The target is the Right origin-binding protein of Enterobacterales, possibly a single domain of it.

Target sequence: MTNEDIFFIEELIEWVEIHLETRPNLDEVARISGYSKWHLQRKFKRITGIQLATYIRSRILTRAAVALRITHRSIIDISDELGFDSQQTFTRMFKQRFWHHAESLPFHG

Starting nanobody (VHH), numbered sequentially along the chain: QVQLVESGGGSVQAGGSLRLSCAASGNVSIIKLMGWFRQGPGKEREGVASIYTRDGRTYYTDSVKGRFTISQDNAKNTIYLQMNSLKPEDTAMYFCAGKTLVGGNRLNPNTYDYWGRGTQVTVSS

Predicted complex (target, then binder):
């Protein structure tokens, strides 16, 4: 594990935060970075302990959770802002991440 | 968002020197690596040199090492390419480019997001 690798992962994390609304995927990150998808995932996991795809998904859903709590925006609007193809896909992923709450989802409208 | 404008191209005899400039404007803070690329007649675009905007580390293709020097002036958002000992083989359209995320292959044109329009360099024998 080199300083170069740590620096790249820090830059990648920043890049993901800036581009969350485009819902970046492994193909796009690989193309932009100049690494193969396999090398990119392996490098990210070795340094952070988690899969890059899992990290990106978690960041998207966390941003959605904050937006729902703070802004009273509809699930449809937040799903669209975060680049999901359908509200049903977003709702399923969101419930899987946060269904531990005993209460109903905060975006009943 | 980011605009790149090259200048300094021209004609020179073999053995001569030229200095290219590329000024960046707009949202320049997103650019992490800048580079020079060139494309000769009937050839594919190839990397020449690149420089990290944050710390000034540089990369060069083998054919220009010892002859070309990339540098930057971050106060002016400008990079330079000092080209010494020019050869007819260096004749090409030279492009400035910017890259927002830097992993492997710092000289691969397909990984760069922003491009200038190019400046012609012609080296006569």
């Amino acid at each position: 594990m080199t300083n170069e690798d740590i620096f790249f992962i820090e830059e990648l994390i920043e890049w993901v935060e800036i581009h969350l609304e485009t819902r970046p995927n492994l193909d796009e990150v690989a193309r932009i970075s100049g690494y193969s998808k396999w090398h990119l995932q392996r490098k990210f996991k070795r340094i952070t302990g988690i899969q890059l795809a899992t990290y990106i998904r978690s960041r998207i859903l966390t941003r959605a959770a904050v937006a729902l709590r703070i802004t009273h925006r509809s699930i449809i609007d937040i799903s669209d802002e975060l680049g999901f193809d359908s509200q049903q896909t977003f709702t399923r992923m969101f419930k899987q991440r946060f269904w531990h709450h005993a209460e109903s989802l905060p975006f009943h409208g | 968002q980011v605009q790149l404008v090259e200048s300094g191209g021209g004609s020179v005899q073999a053995g001569g020197s030229l200095r290219l400039s590329c000024a960046a404007s707009g949202n320049v803070s997103i650019i992490k690596l800048m580079g020079w690329f060139r494309q000769g007649p009937g050839k594919e675009r190839e990397g020449v040199a690149s420089i990290y905007t944050r710390d000034g580390r540089t990369y060069y293709t083998d054919s220009v090492k010892g002859r070309f020097t990339i540098s930057q002036d971050n106060a002016k958002n400008t990079i330079y390419l000092q080209m010494n000992s020019l050869k007819p083989e260096d004749t090409a359209m030279y492009f400035c480019a910017g890259k927002t995320l830097v992993g492997g292959n710092r000289l691969n044109p397909n990984t760069y997001d922003y491009w200038g329009r190019g400046t012609q360099v012609t080296v006569s024998s």

All structures and binding effects described here are computed estimates, which only experiments could confirm.

The first step, V102S in the binder's CDR3, left predicted affinity essentially unchanged. The starting design could not be placed reliably on the target, whereas the variant was modelled with S102 hydrogen-bonding to target E11 through both backbone and side chain. This brought no clear advantage, and the starting design remained the current lead.

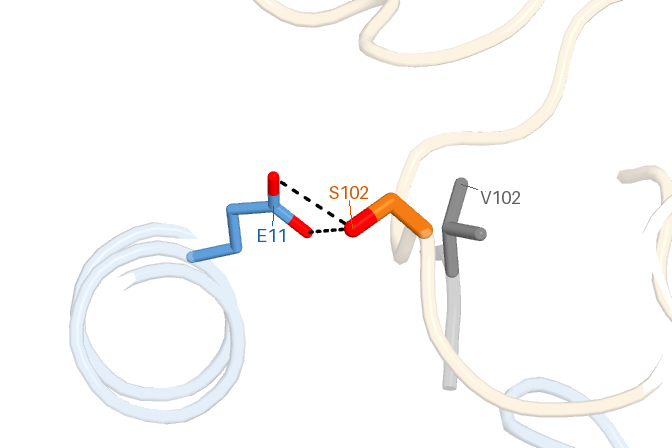
V102S beside target E11, with the old side chain in gray, the new one in orange and target residues in blue. Throughout, dashed lines are the polar contacts of just the one model drawn; the description keeps to bonds found in a majority of the models.

N110D, also in CDR3, ranked about level with the current lead and was not kept. The edit replaced a neutral amide with a carboxylate of similar size, but neither design had a dependable binding geometry from which to read its effect.

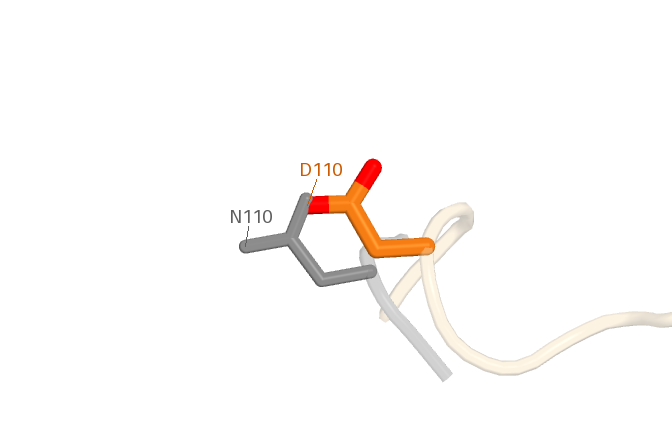
N110D, with no target residue near enough to be drawn.

With R54Y, in CDR2, the binder was predicted to bind worse. An aromatic ring replaced a flexible, positively charged side chain. The placement stayed uncertain, so no particular contact could account for the decline, and R54 was retained.

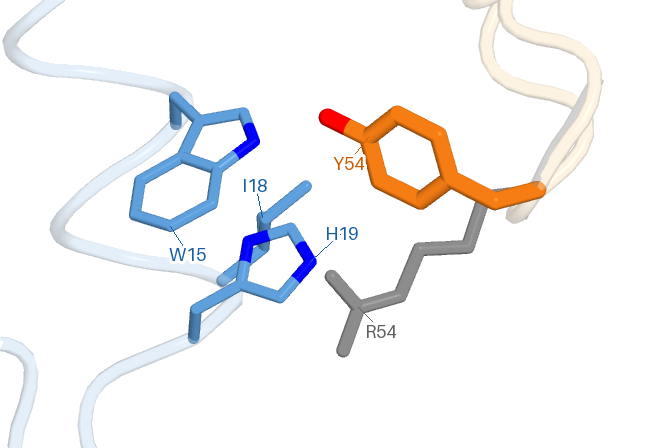
R54Y with target W15, I18 and H19, the old binder laid onto the new pose.

The CDR3 edit T111H ranked lower and was discarded. Histidine is bulkier than threonine and lacks its branched shape, but with both complexes poorly defined, the cause remained open.

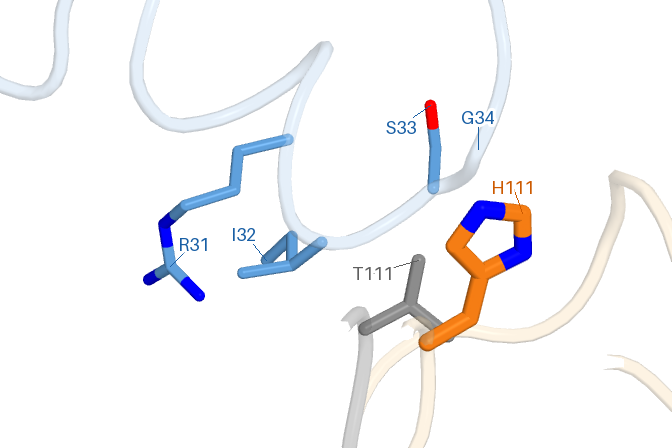
T111H with target R31, I32, S33 and G34.

R54S decreased predicted affinity and was also dropped, again without a trustworthy pose. Since a small residue and a large one had both fallen short here, the loss of arginine itself, perhaps its charge, was the likeliest common cause.

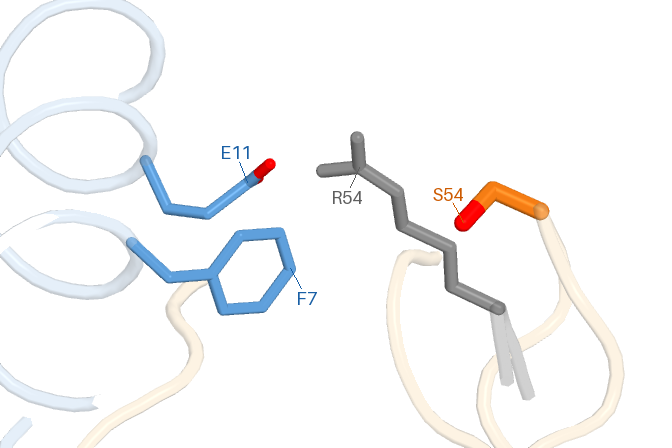
R54S with target F7 and E11.

G104S, in CDR3, made the binder more likely to bind, by the model. The complex now had a well-defined arrangement, in which binder S104 formed a backbone-to-backbone hydrogen bond with target S33 and a hydrogen bond to the backbone of target G34. These residues lie where a target helix gives way to a loop. Serine is less flexible than glycine and may have helped CDR3 settle there. This variant became the current lead.

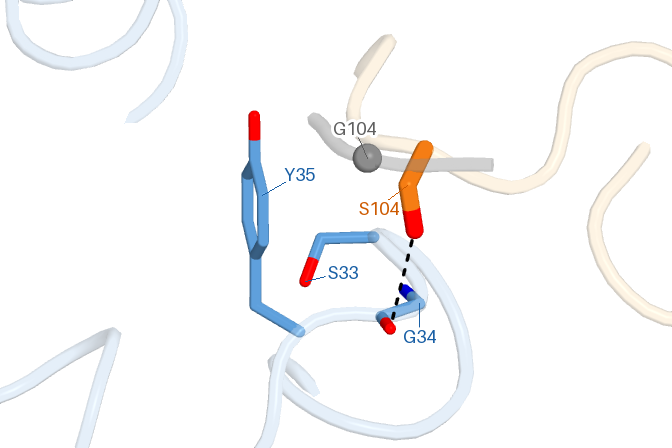
G104S with target S33, G34 and Y35.

At the neighbouring position, G103R was predicted to bind far worse. Binder G103 had only grazed target F8, S33 and Y35, and with arginine the model no longer settled on a pose. Glycine probably suited this spot because it takes little room and permits backbone turns that other residues resist. It stayed in place.

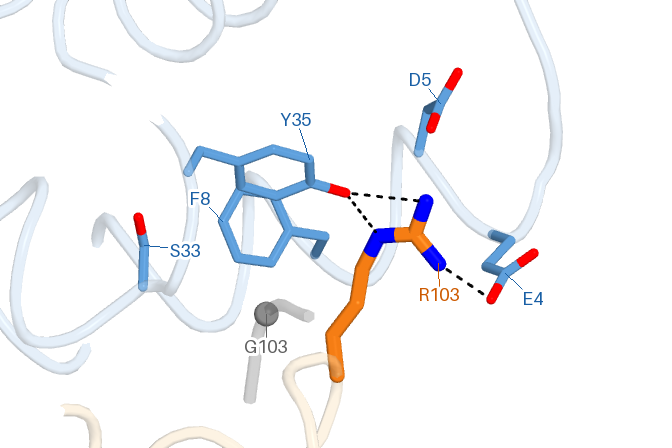
G103R with target E4, D5, F8, S33 and Y35.

R54Y, now made on the lead containing S104, again ranked lower. This time the old contacts were informative: binder R54 lay against target F7 and formed a salt bridge with E11. Tyrosine can cover an aromatic ring but offers no positive charge to a glutamate, which plausibly explained why the placement became unreliable. The edit was rejected.

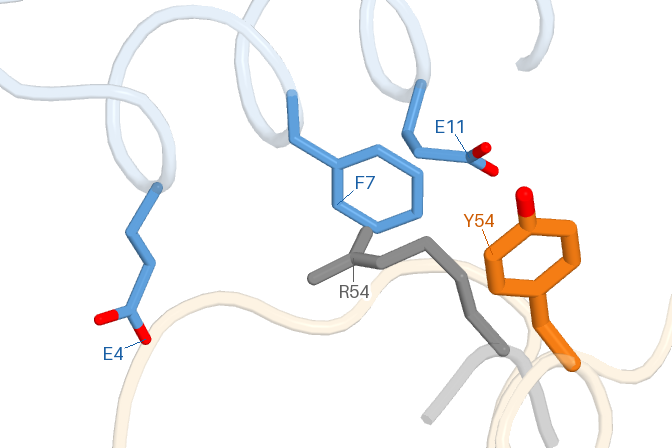
R54Y with target E4, F7 and E11.

S104V made little difference to predicted affinity, and serine was kept. Valine preserved the backbone hydrogen bond with target S33 and traded serine's bond to G34 for packing against G34 and Y35. Elsewhere, binder N105 gained a hydrogen bond to the G34 backbone, and binder D113 a salt bridge with target R31. The hydroxyl at position 104 thus seemed dispensable, and the backbone pairing shared by both residues may have mattered more.

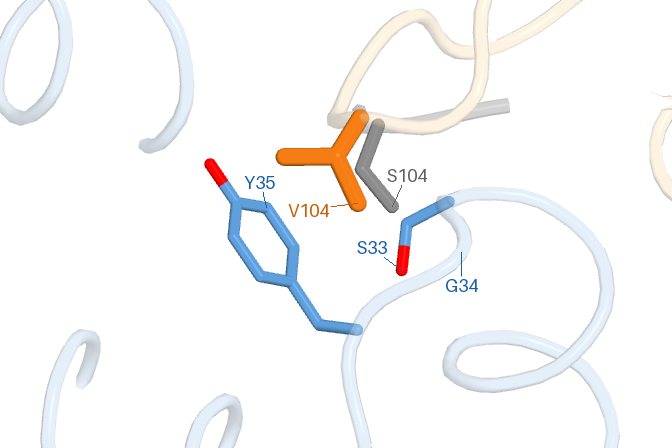
S104V with target S33, G34 and Y35.

The CDR3 edit L101Y was predicted to diminish binding sharply. Binder L101 had nestled among target F8, E11, L12, W15 and I32, a largely hydrophobic patch on the helices. The tyrosine variant had no reliable pose and was set aside. Its longer, rigid ring and polar tip probably fitted poorly where leucine had sat.

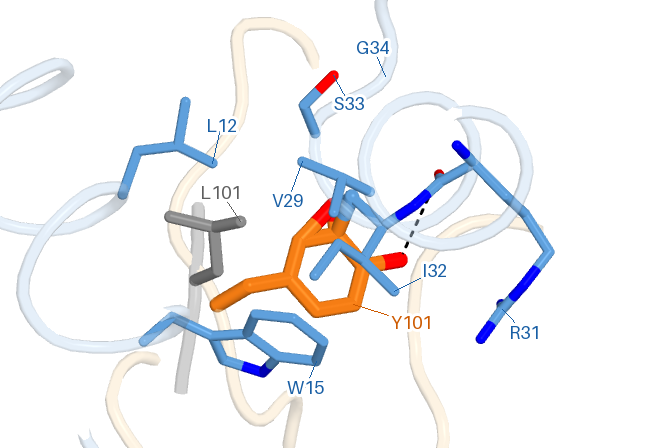
L101Y with target L12, W15, V29, R31, I32, S33 and G34.

N110S ranked about the same as the current lead and was not adopted. Asparagine and serine both hydrogen-bonded to target R31 through the binder's backbone, a contact that needs no particular side chain. Additional packing between binder I30 and target I18 brought no evident benefit.

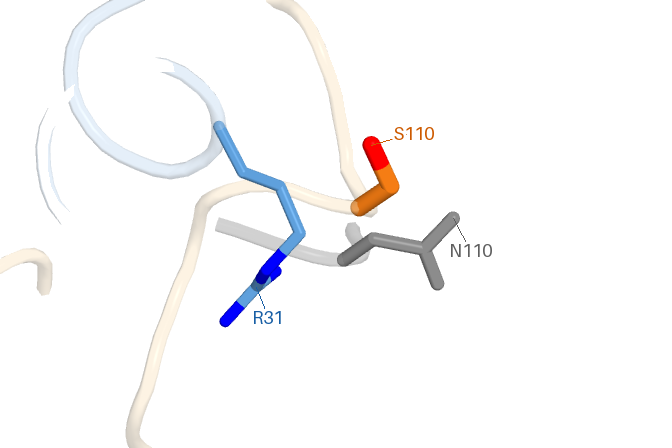
N110S with target R31.

Predicted affinity fell steeply with L101Q. Leucine's contacts with the hydrophobic patch gave way to an ill-defined complex, so L101 was retained. Glutamine is close to leucine in size, but its amide is costly to bury without hydrogen-bond partners. Together with the tyrosine result, this suggested that the site favors a side chain that is both compact and nonpolar.

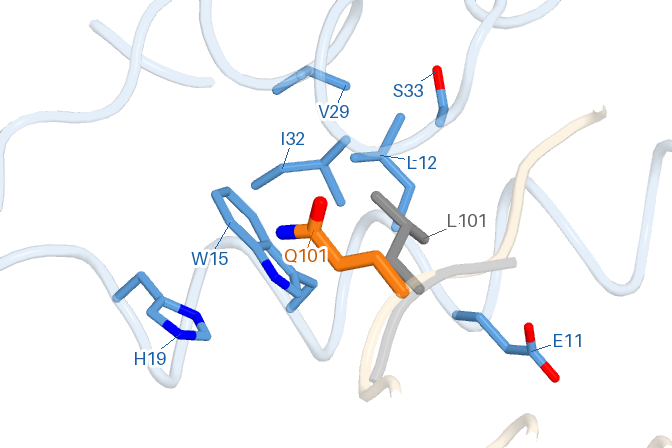
L101Q laid onto the earlier design's pose, with target E11, L12, W15, H19, V29, I32 and S33.

V102S, repeated on the lead containing S104, was predicted to bind far better. Valine had made only glancing contact with target F8 and E11, whereas serine hydrogen-bonded to E11 through backbone and side chain, a natural match for a carboxylate. Binder L101 also reached target S33, and binder D113 formed a salt bridge with target R31. The same edit had been neutral in the first step, so its value evidently depended on G104S, perhaps because that edit had positioned the loop. The current lead now carried G104S/V102S.

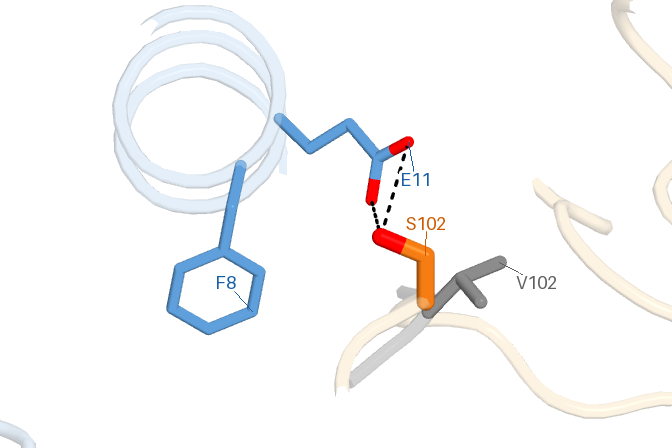
V102S with target F8 and E11.

K99R, in CDR3, gave a large increase in predicted affinity. Lysine had hydrogen-bonded to the backbone of target I32, while arginine bonded to the backbones of both I32 and S33 and also rested against I32. Its broad guanidinium group can bridge neighbouring carbonyls at the end of a helix, which may explain the gain.

The surroundings shifted too. Binder T111 moved its packing from target I32 to R31, binder K32 lost a salt bridge with target E14, and binder S104 lost its hydrogen bond to G34. Despite those losses, K99R was carried into the current lead.

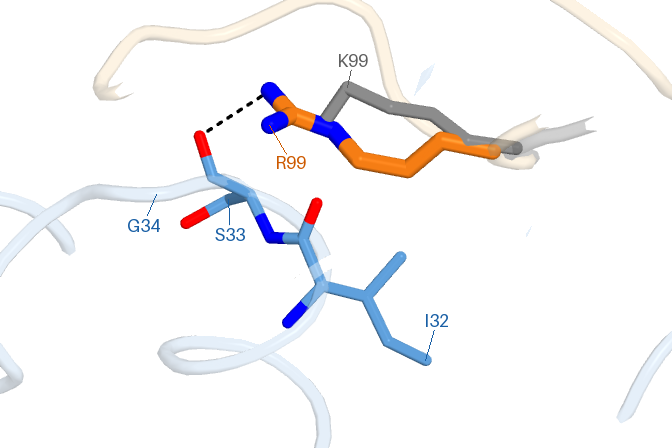
K99R with target I32, S33 and G34.

For D55E, in CDR2, the model saw no real change in the likelihood of binding. Binder D55 sat close to the like-charged target E4, and glutamate did the same. Lengthening the side chain left the presumed repulsion in place, and the edit was not kept.

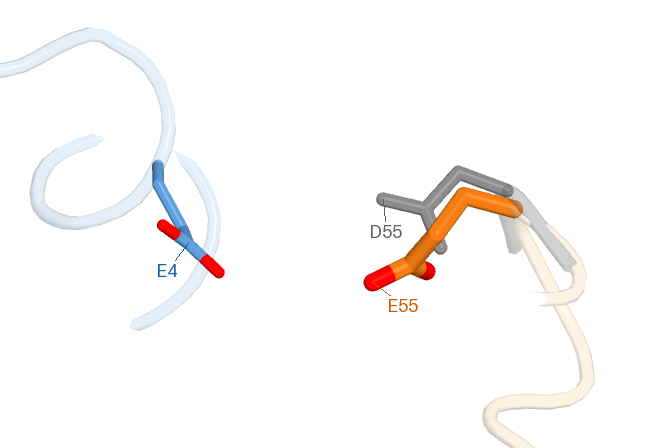
D55E with target E4.

T100I, in CDR3, ranked below the current lead. Threonine had hydrogen-bonded to target W15, whereas isoleucine made nonpolar contact with W15 and I32. Binder L101 lost its contact with W15 and binder R54 its salt bridge with target E4, although binder D55 was no longer close to E4 either. The extra bulk may have displaced the neighbouring leucine while sacrificing a useful polar bond. T100 was retained.

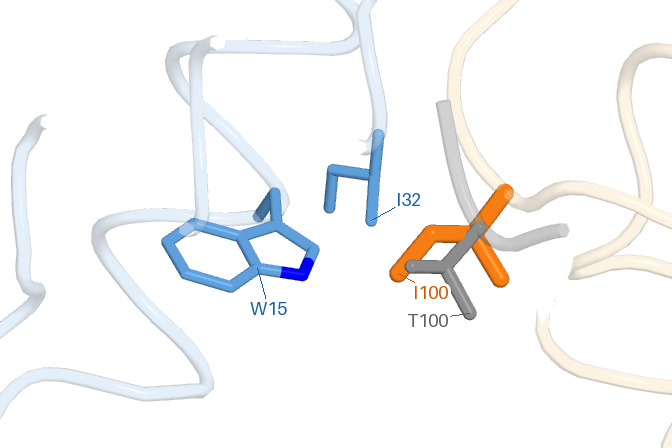
T100I with target W15 and I32.

S102R left the ranking about where it was. In place of serine's hydrogen bonds, arginine formed salt bridges with target E4 and E11 and lay along F7, F8 and E11. Binder K32 regained its bridge to target E14, and binder R54 switched from E4 to E10 and E11. However, binder L101 lost contact with target F8 and E11. The gains and losses apparently offset one another, and serine stayed.

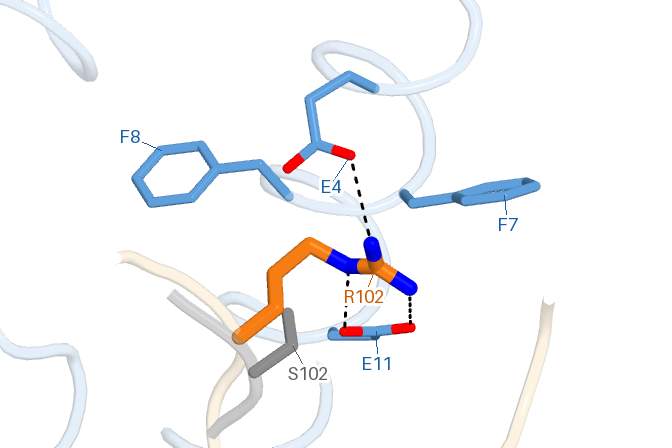
S102R with target E4, F7, F8 and E11.

The best design overall was K99R/V102S/G104S, which ranked far above the start and had a confidently predicted interface.

Final sequence: QVQLVESGGGSVQAGGSLRLSCAASGNVSIIKLMGWFRQGPGKEREGVASIYTRDGRTYYTDSVKGRFTISQDNAKNTIYLQMNSLKPEDTAMYFCAGRTLSGSNRLNPNTYDYWGRGTQVTVSS

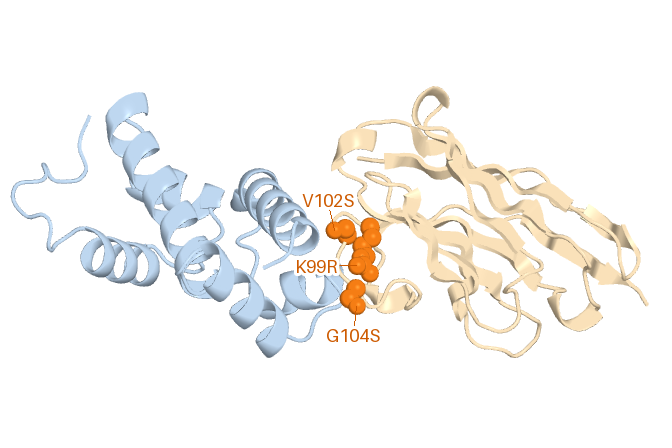
The whole final complex, with the target in pale blue, the binder in pale orange and the side chains that differ from the start as orange spheres.

For this target, the predictions favor a CDR3 that fills the hydrophobic patch around target F8, L12, W15 and I32 with leucine at binder position 101 and surrounds it with polar contacts. These come from arginine at 99 for the backbone of target I32 and S33, threonine at 100 for target W15, and serine or arginine at 102 for target E11. Position 103 is best left as glycine, while 104 takes serine or valine, pairing its backbone with target S33. Binder N110, T111 and D113 gather around target R31, with serine tolerated at 110. In CDR2, arginine is favored at 54, beside target F7 and the nearby glutamates, and binder R57 also pairs with target E4.

The predictions argue against tyrosine or glutamine at 101, arginine at 103, isoleucine at 100 and removal of the positive charge at 54. Histidine at 111 was also disfavored, though only in the poorly placed starting design. Extra salt bridges did not by themselves raise predicted affinity, and both edits that loosened the contacts of L101 from a neighbouring position failed to improve the ranking.